The target is a Bradyrhizobium protein containing a regulator of ribonuclease activity B domain. The site is a face of beta strands with two adjoining loops, one short and acidic, the other a long, largely hydrophobic stretch near the C-terminus.

Target sequence: MCEKRHRSPSSDWPRNSDGDVLRSMAKRGFDFSLPHEIDFNIDFQAWPPPAEAIQLLRSKCQDVKIYDEGQYVQLRINAHVTYEFVIRTQADFSEQMKAFGGVCESWGVFYMPFKPEA

Starting nanobody: DVQLQESGGGLVQAGGSLRLSCAASGSVDDLEVMGWWRQAPGKEREFVARILRSGATKLADSVKGRFTISIDSAENTLALQMNRLKPEDTAVYYCFAVGSDTYWGQGTQVTVSS

Co-folded model of the target and the binder:
Amino acid sequence: MCEKRHRSPSSDWPRNSDGDVLRSMAKRGFDFSLPHEIDFNIDFQAWPPPAEAIQLLRSKCQDVKIYDEGQYVQLRINAHVTYEFVIRTQADFSEQMKAFGGVCESWGVFYMPFKPEA
Amino acid sequence: DVQLQESGGGLVQAGGSLRLSCAASGSVDDLEVMGWWRQAPGKEREFVARILRSGATKLADSVKGRFTISIDSAENTLALQMNRLKPEDTAVYYCFAVGSDTYWGQGTQVTVSS
């Protein structure tokens, strides 16, 4: 049943935190064949981040949200979830934000719950 | 519509510990972040800690190594464990949550005596 309608782009994701997240998503039936809104979260050593950092992020991504209460910046990117994409994207934005004290170390797809499943 | 209820505040001696809790109820499915801010008398609010949906945490420099933030997703309960408390930690602590809107609790008083 599941394998006929479920597509996993790789069964050999690396044994690290990102690969573990992807394996968990596959186990829960995540449809890797479709694009999804993927959140990339950027933390900064000091808050608020410099205006130049935000300007640069908005030049690269149309959906940039600043969460003052949580002191982080969220980039929402519509793409297929693949190991290469999430690793490259985190590394790319970490490098771009380095001069501004920023780092991109977490990502997720929307609907990851804070609440218990009913 | 989300309601937040803090508990666990009180009076404690310097060096002591307290655990704050924040129960979230209502439309909690789309929350992105939960955390704590605090406000001492005559001062502006200051960030304390927050946790994202991904599990990623951030703590203010002034509390790193002393405070720990966690969430019990089974209970929709945010917790702030506060150790080695100092008089400078005296404040009203506010739970917050952000999703489609921003929600705040009513605050709980923490008083640290020297």

Every structure and binding outcome here is computed, and none has been measured. Numbering runs sequentially along each chain, not by an antibody scheme, and all swaps are in the binder.

At the outset, the binder's Trp37, Phe96, Val98, Thr102 and Trp104 surround target Glu69 in the short loop. Its Glu32, Arg50, Leu52 and Lys58 meet the strands, while its Leu31, Arg53, Ile71 and Asn76 reach the long loop.

## Mutant 1: K58W and T102R

K58W in CDR2 and T102R in CDR3 give a large predicted loss. Binder Lys58 normally hydrogen-bonds to the backbone of target Phe44 and Gln71, and binder Thr102 rests against target Glu69. The mutant cannot be placed reliably, so there are no new contacts to read. An indole is probably a poor substitute for lysine's flexible amine, but either swap could be responsible. The starting sequence remains the working design.

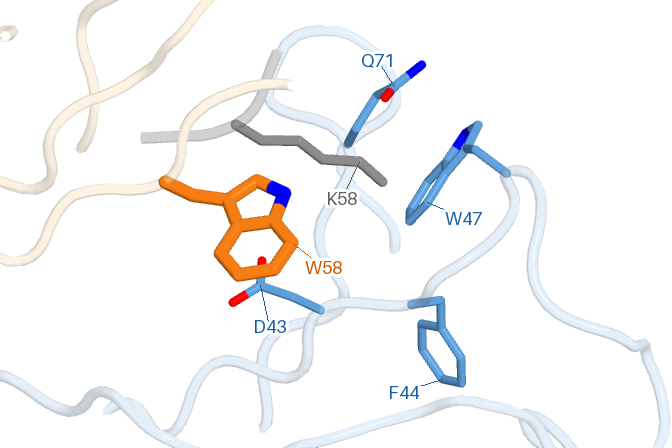
K58W near target Asp43, Phe44 and Gln71, with the old side chain gray, the new one orange and target residues blue. In every panel, a dashed line is a polar contact in that particular model; the description keeps to bonds found in a majority of the models.

## Mutant 2: L31I and L52F

With L31I in CDR1 and L52F in CDR2, predicted affinity is much lower. Ile31 gives up leucine's contact with target Phe114. Phe52 still lies on target Asn41 and Tyr72, but the binder shifts and its Lys58 loses the bond to target Gln71. Both swaps preserve hydrophobicity, so shape is the likely problem.

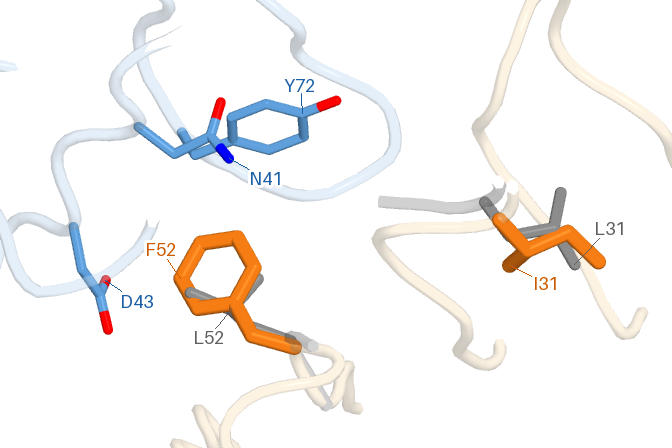
L52F and L31I with target Asn41, Asp43 and Tyr72, the old binder superimposed on the new pose.

## Mutant 3: R53H and K58R

The CDR2 pair R53H and K58R is expected to make a weaker binder. His53 hydrogen-bonds to target Asp39 but lacks arginine's bond to the target Met112 backbone. Arg58 forms a salt bridge with target Asp43 and holds the backbone of Phe44, while releasing Gln71. The new side-chain interactions may not repay the lost backbone bonds.

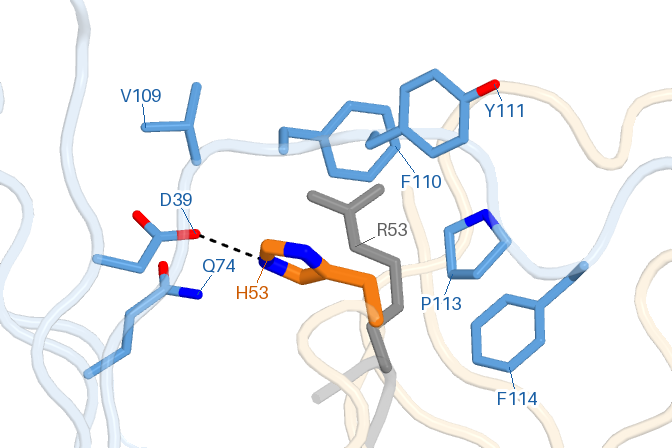
R53H beside target Asp39, Phe110, Pro113 and Phe114.

## Mutant 4: D29E and E32D

Exchanging the CDR1 acids through D29E and E32D brings a predicted loss. Glu29 only grazes target Pro113, where aspartate had no stable partner. Asp32 bonds to target Tyr67, abandoning glutamate's hydrogen bond to target Gln74 and salt bridge with Arg76. It stays close to target Asp39, so it plausibly suffers the same repulsion with less compensation.

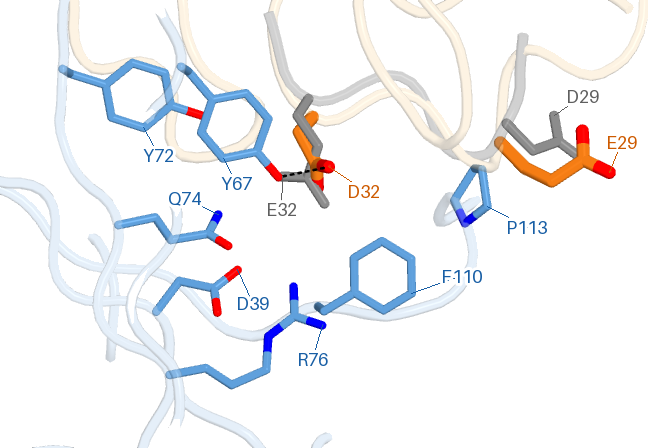
E32D and D29E with target Asp39, Tyr67, Gln74, Arg76 and Pro113.

## Mutant 5: D30S and S54N

Predicted affinity is higher with D30S in CDR1 and S54N in CDR2, and both enter the working design. Binder Ser54 only skims the surface, whereas the longer asparagine hydrogen-bonds to the backbone of target Trp107. Binder position 30 has no lasting contact in either form. The new bond is the visible explanation, though shedding a negative charge near an acidic site may also help.

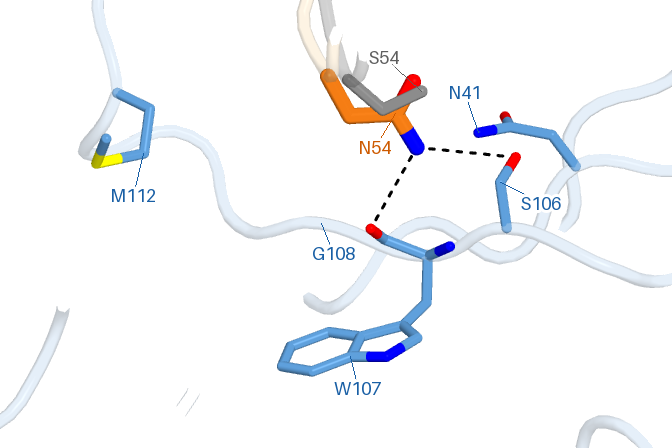
S54N beside target Asn41, Ser106, Trp107 and Gly108.

## Mutant 6: L52I and A56P

L52I and A56P, both in CDR2, cause a large predicted loss. Ile52 keeps target Asn41 but loses Tyr72, and Pro56 presses on target Ser106, which alanine only brushed. The binder moves, breaking the bonds from its Asn54 and Lys58 to target Trp107 and Gln71. Beta branching, proline's rigid backbone or both could be distorting CDR2.

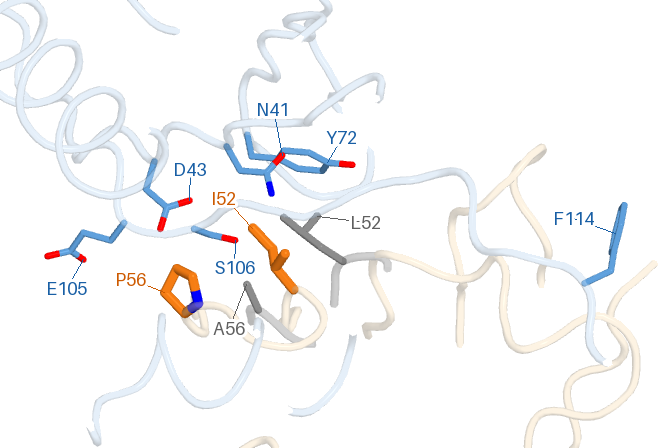
L52I and A56P with target Asn41, Tyr72 and Ser106.

## Mutant 7: D29L

D29L alone, in CDR1, yields a predicted gain and is carried forward. The aspartate hardly reaches target Lys115, while leucine settles against target Phe114 and Pro116. Binder Arg53 also gains a salt bridge with target Asp39 and a bond to the Phe110 backbone. An uncharged side chain seems to suit this greasy loop better than a carboxylate, which is costly to take out of water.

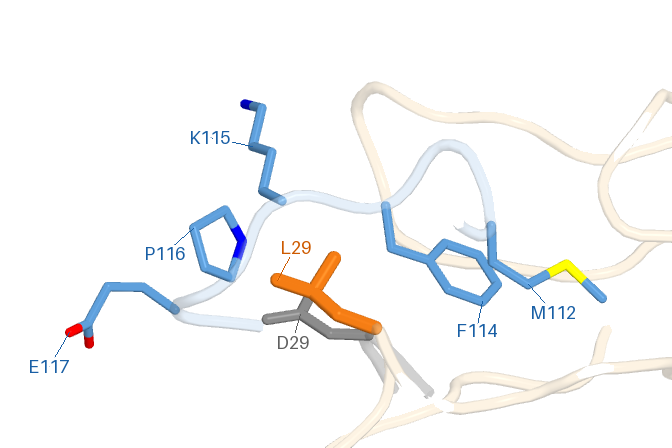
D29L beside target Met112, Phe114, Lys115 and Pro116.

## Mutant 8: G26E and V98L

A much weaker binder is expected from G26E in CDR1 and V98L in CDR3. Binder Gly26 has no regular target partner, while Val98 sits against target Tyr67 and Glu69. No trustworthy arrangement emerges for the mutant. Leucine might crowd the short loop, or CDR1 might need glycine's flexibility, but these are guesses.

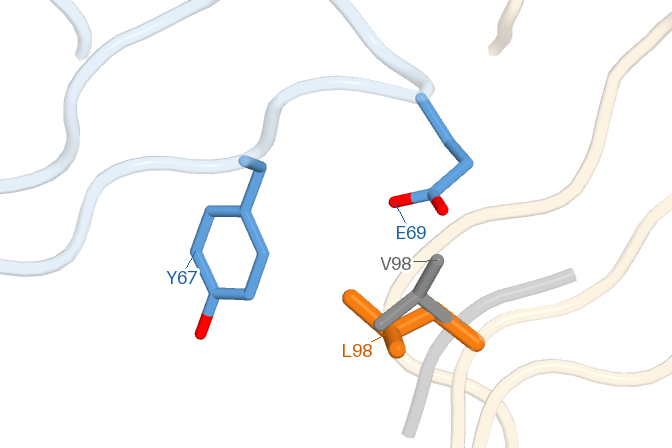
V98L with target Tyr67 and Glu69.

## Mutant 9: L31M and F96N

Predicted affinity falls steeply with L31M in CDR1 and F96N in CDR3. Binder Leu31 by now only brushes target Met112 and Phe114, whereas binder Phe96 covers target Glu69 and Gly70. Trading that broad ring for a small amide looks the more disruptive change, although the mutant complex is too uncertain to confirm it.

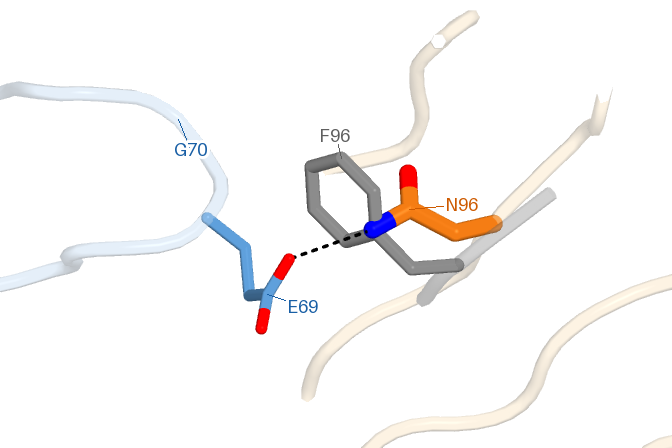
F96N with target Glu69 and Gly70.

## Mutant 10: V33A and I51Y

V33A in CDR1 with I51Y in CDR2 produces a large predicted loss. Ala33 retains valine's contact with target Tyr72, and Tyr51 meets target Met112 more fully than isoleucine does. Elsewhere, binder Lys58 loses its bond to target Phe44, and binder Val98 leaves target Glu69. Changing side-chain volume here may disturb how the binding loops are supported.

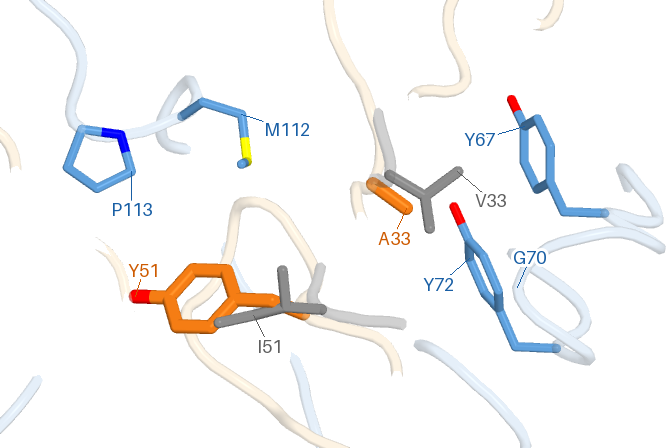
V33A and I51Y with target Tyr72 and Met112.

## Mutant 11: R53Y and T102S

The mutant carrying R53Y in CDR2 and T102S in CDR3 is expected to be a stronger binder, and it becomes the working design. Arg53 pairs with target Asp39 but sits near the like charge of target Arg76. Tyrosine avoids that repulsion, hydrogen-bonds to target Asp39 and the backbone of Gly108 and Phe110, and lies along target residues 108 to 110 and Pro113. Ser102 hydrogen-bonds to target Glu69, which threonine simply leaned on. Tyrosine's contacts are more extensive, but both swaps may contribute.

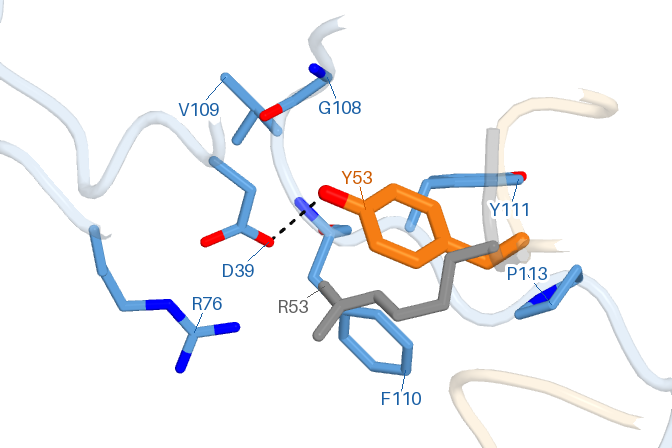
R53Y among target Asp39, Arg76, Gly108, Val109, Phe110 and Pro113.

## Mutant 12: F96Y

Adding a hydroxyl in CDR3 with F96Y lowers predicted affinity. Tyr96 hydrogen-bonds to the backbone of target Glu69 and Gly70, but lacks phenylalanine's packing against Gly70. Across the interface, binder Val28 and Asn76 come away from target Phe114. Accommodating the hydroxyl perhaps costs more in packing and desolvation than its bonds return.

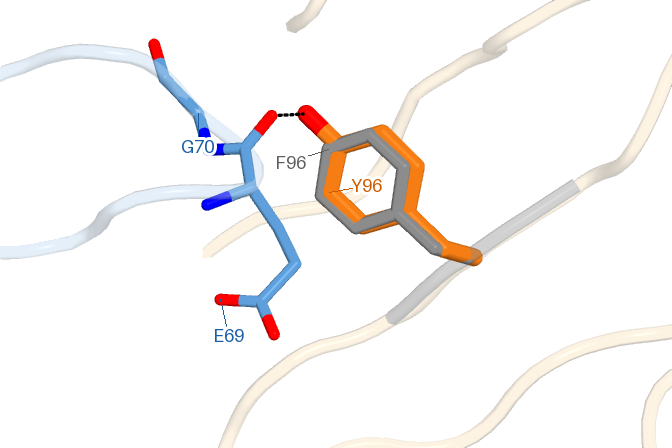
F96Y beside target Glu69 and Gly70.

## Mutant 13: E32M

E32M in CDR1 leaves predicted affinity essentially unchanged, and the working design keeps glutamate. Methionine preserves the contact with target Phe110 but forfeits the polar links to target Gln74 and Arg76. It also removes a negative charge next to target Asp39, so the benefits and costs of glutamate may roughly cancel.

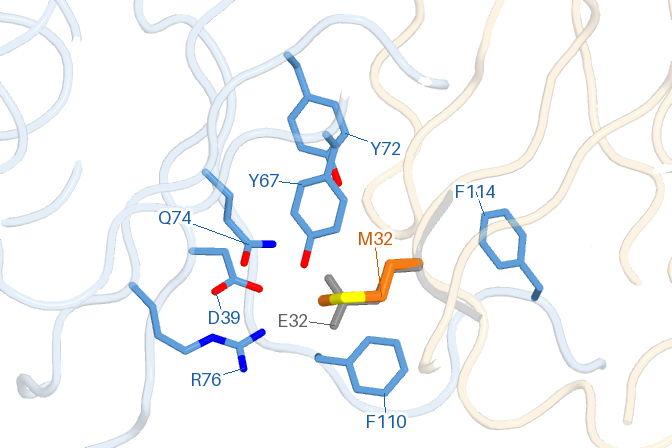
E32M with target Asp39, Gln74, Arg76 and Phe110.

## Mutant 14: L29D and Y53K

Reverting CDR1 with L29D while making Y53K in CDR2 gives a predicted loss. Asp29 lets go of target Met112 and Pro116, leucine's current partners. Lys53 makes only glancing contact with target Phe110 and Met112, replacing none of tyrosine's hydrogen bonds. A positive charge alone apparently does not secure a pairing with target Asp39.

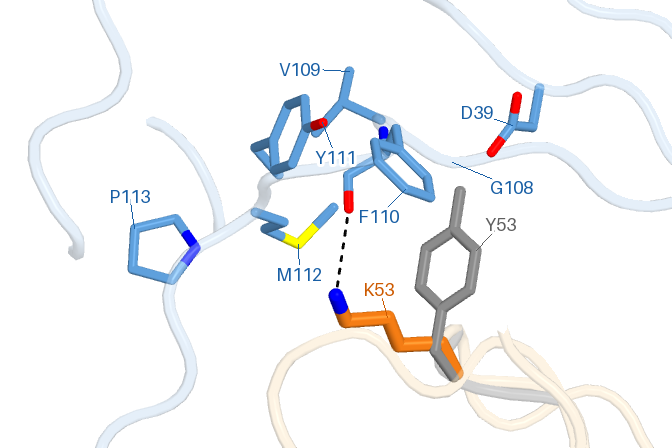
Y53K with target Asp39, Gly108, Phe110 and Met112.

## Mutant 15: Y53Q and N54Y

Y53Q and N54Y move the tyrosine one step along CDR2, and predicted affinity is far lower. Gln53 still touches target Phe110 and Pro113, but exchanges tyrosine's hydrogen bonds for a bond to the target Tyr111 backbone. Tyr54 lies against target Asp39, Trp107 and Gly108 without asparagine's backbone bond. A neighbouring ring seems unable to reproduce the original geometry.

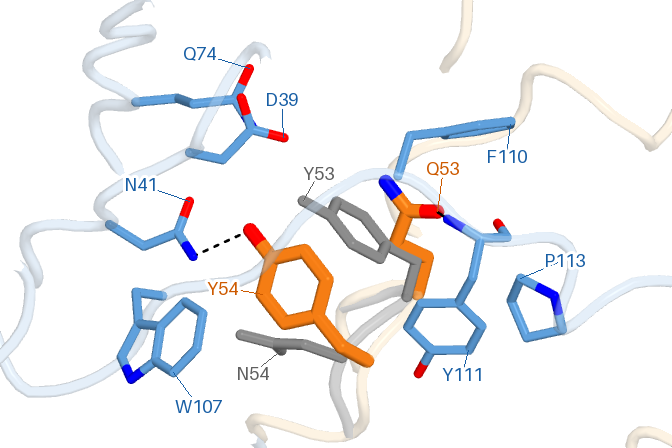
Y53Q and N54Y with target Asp39, Trp107, Phe110 and Tyr111.

## Mutant 16: L29S and E32G

Trimming CDR1 with L29S and E32G makes no appreciable difference to predicted binding, and neither swap is kept. Ser29 holds target Met112 but not Pro116. Gly32 loses the links to target Gln74 and Arg76, along with the repulsion from Asp39. Unless the swaps offset each other, this suggests that D29L owed part of its effect simply to removing aspartate.

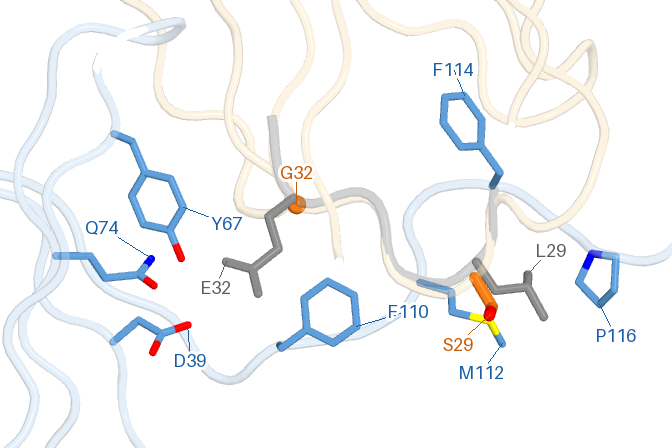
E32G and L29S with target Asp39, Gln74, Phe110, Met112 and Pro116.

## Mutant 17: L29Y and Y53Q

A large predicted loss follows L29Y in CDR1 and Y53Q in CDR2. Tyr29 finds no stable hold where leucine touched target Met112 and Pro116, so extra bulk adds no packing. Gln53 retains only contact with target Phe110. Although its amide could hydrogen-bond, it may lack the reach and rigidity of tyrosine.

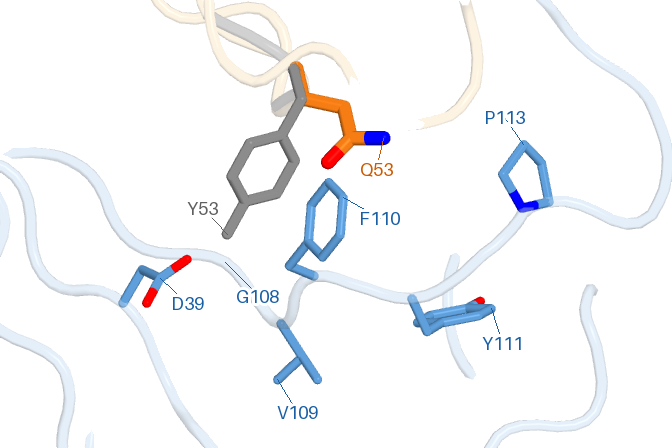
Y53Q with target Asp39, Gly108, Phe110 and Pro113.

## Mutant 18: N54Q and K58T

With N54Q and K58T in CDR2, the nanobody is expected to be a much weaker binder. Gln54 rests on target Trp107 and Gly108 without asparagine's backbone bond. Thr58 bonds to target Asp43 instead of the backbone of Phe44 and Gln71. Both positions stay polar, which points to length: one side chain may be too long and the other too short.

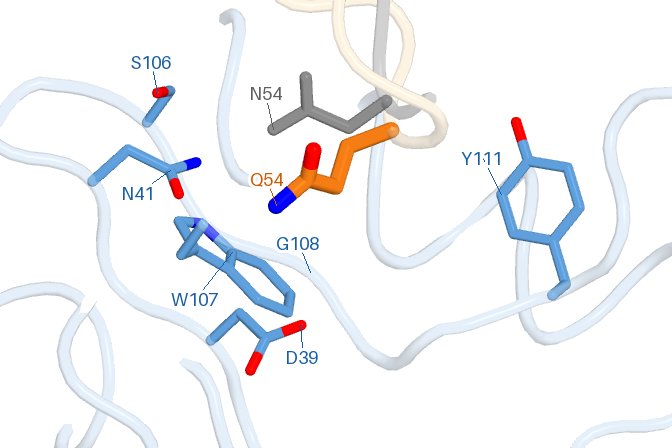
N54Q beside target Asn41, Trp107 and Gly108.

## Mutant 19: L29V and Y53F

L29V in CDR1 and Y53F in CDR2 sharply lower predicted affinity. Val29 keeps target Pro116 but loses Met112. Phe53 makes none of tyrosine's hydrogen bonds and sits among target Phe110, Met112, Pro113 and Phe114, away from Asp39. Binder Glu32 also parts from target Gln74 and Arg76. The hydroxyl probably fixes the ring's position, though the valine may share the blame.

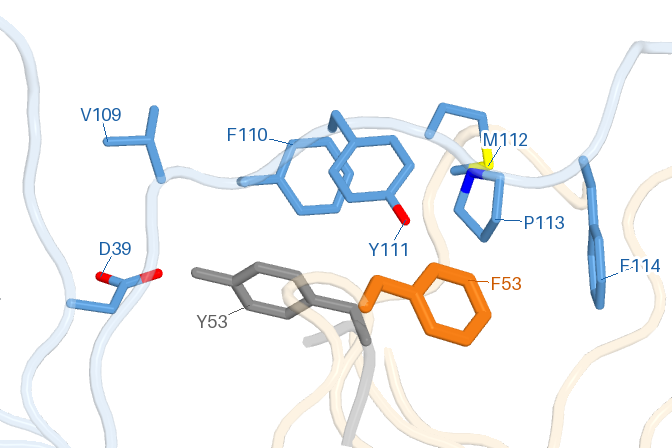
Y53F with target Asp39, Phe110, Met112, Pro113 and Phe114.

## The final design

The best design overall is mutant 11, which carries D29L, D30S, R53Y, S54N and T102S. It shows a large predicted gain over the start, and its interface is modelled with confidence.

Final sequence: DVQLQESGGGLVQAGGSLRLSCAASGSVLSLEVMGWWRQAPGKEREFVARILYNGATKLADSVKGRFTISIDSAENTLALQMNRLKPEDTAVYYCFAVGSDSYWGQGTQVTVSS

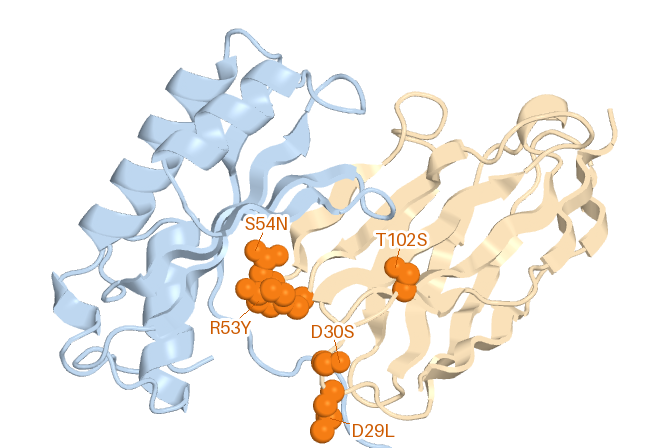
The whole final complex, with the target pale blue, the binder pale orange and side chains that differ from the start as orange spheres.

## What this target wants

The predictions favor a CDR2 that hydrogen-bonds to the target's backbone: Tyr53 to target Gly108 and Phe110, Asn54 to target Trp107, and Lys58 to target Phe44 and Gln71. Tyrosine also offers a ring for the long loop and a neutral partner for target Asp39. Alongside them, binder Arg50 pairs with target Asp43, and binder Leu52 fits over target Asn41 and Tyr72. These preferences are inferred from paired swaps, and Arg50 is untested.

Around target Glu69, the favored arrangement keeps the binder's Trp37, Phe96, Val98 and Trp104, with a small hydroxyl side chain at 102. In CDR1, leucine is preferred to aspartate at 29, although serine appears tolerable alongside Gly32. Binder position 32 is fairly permissive despite its salt bridge.

The predictions argue against an acid at binder position 29, a hydroxyl on its Phe96, and changes of length or branching at its positions 52, 54 and 58. Even conservative swaps there accompany predicted losses, typically with a bond to the target's backbone broken.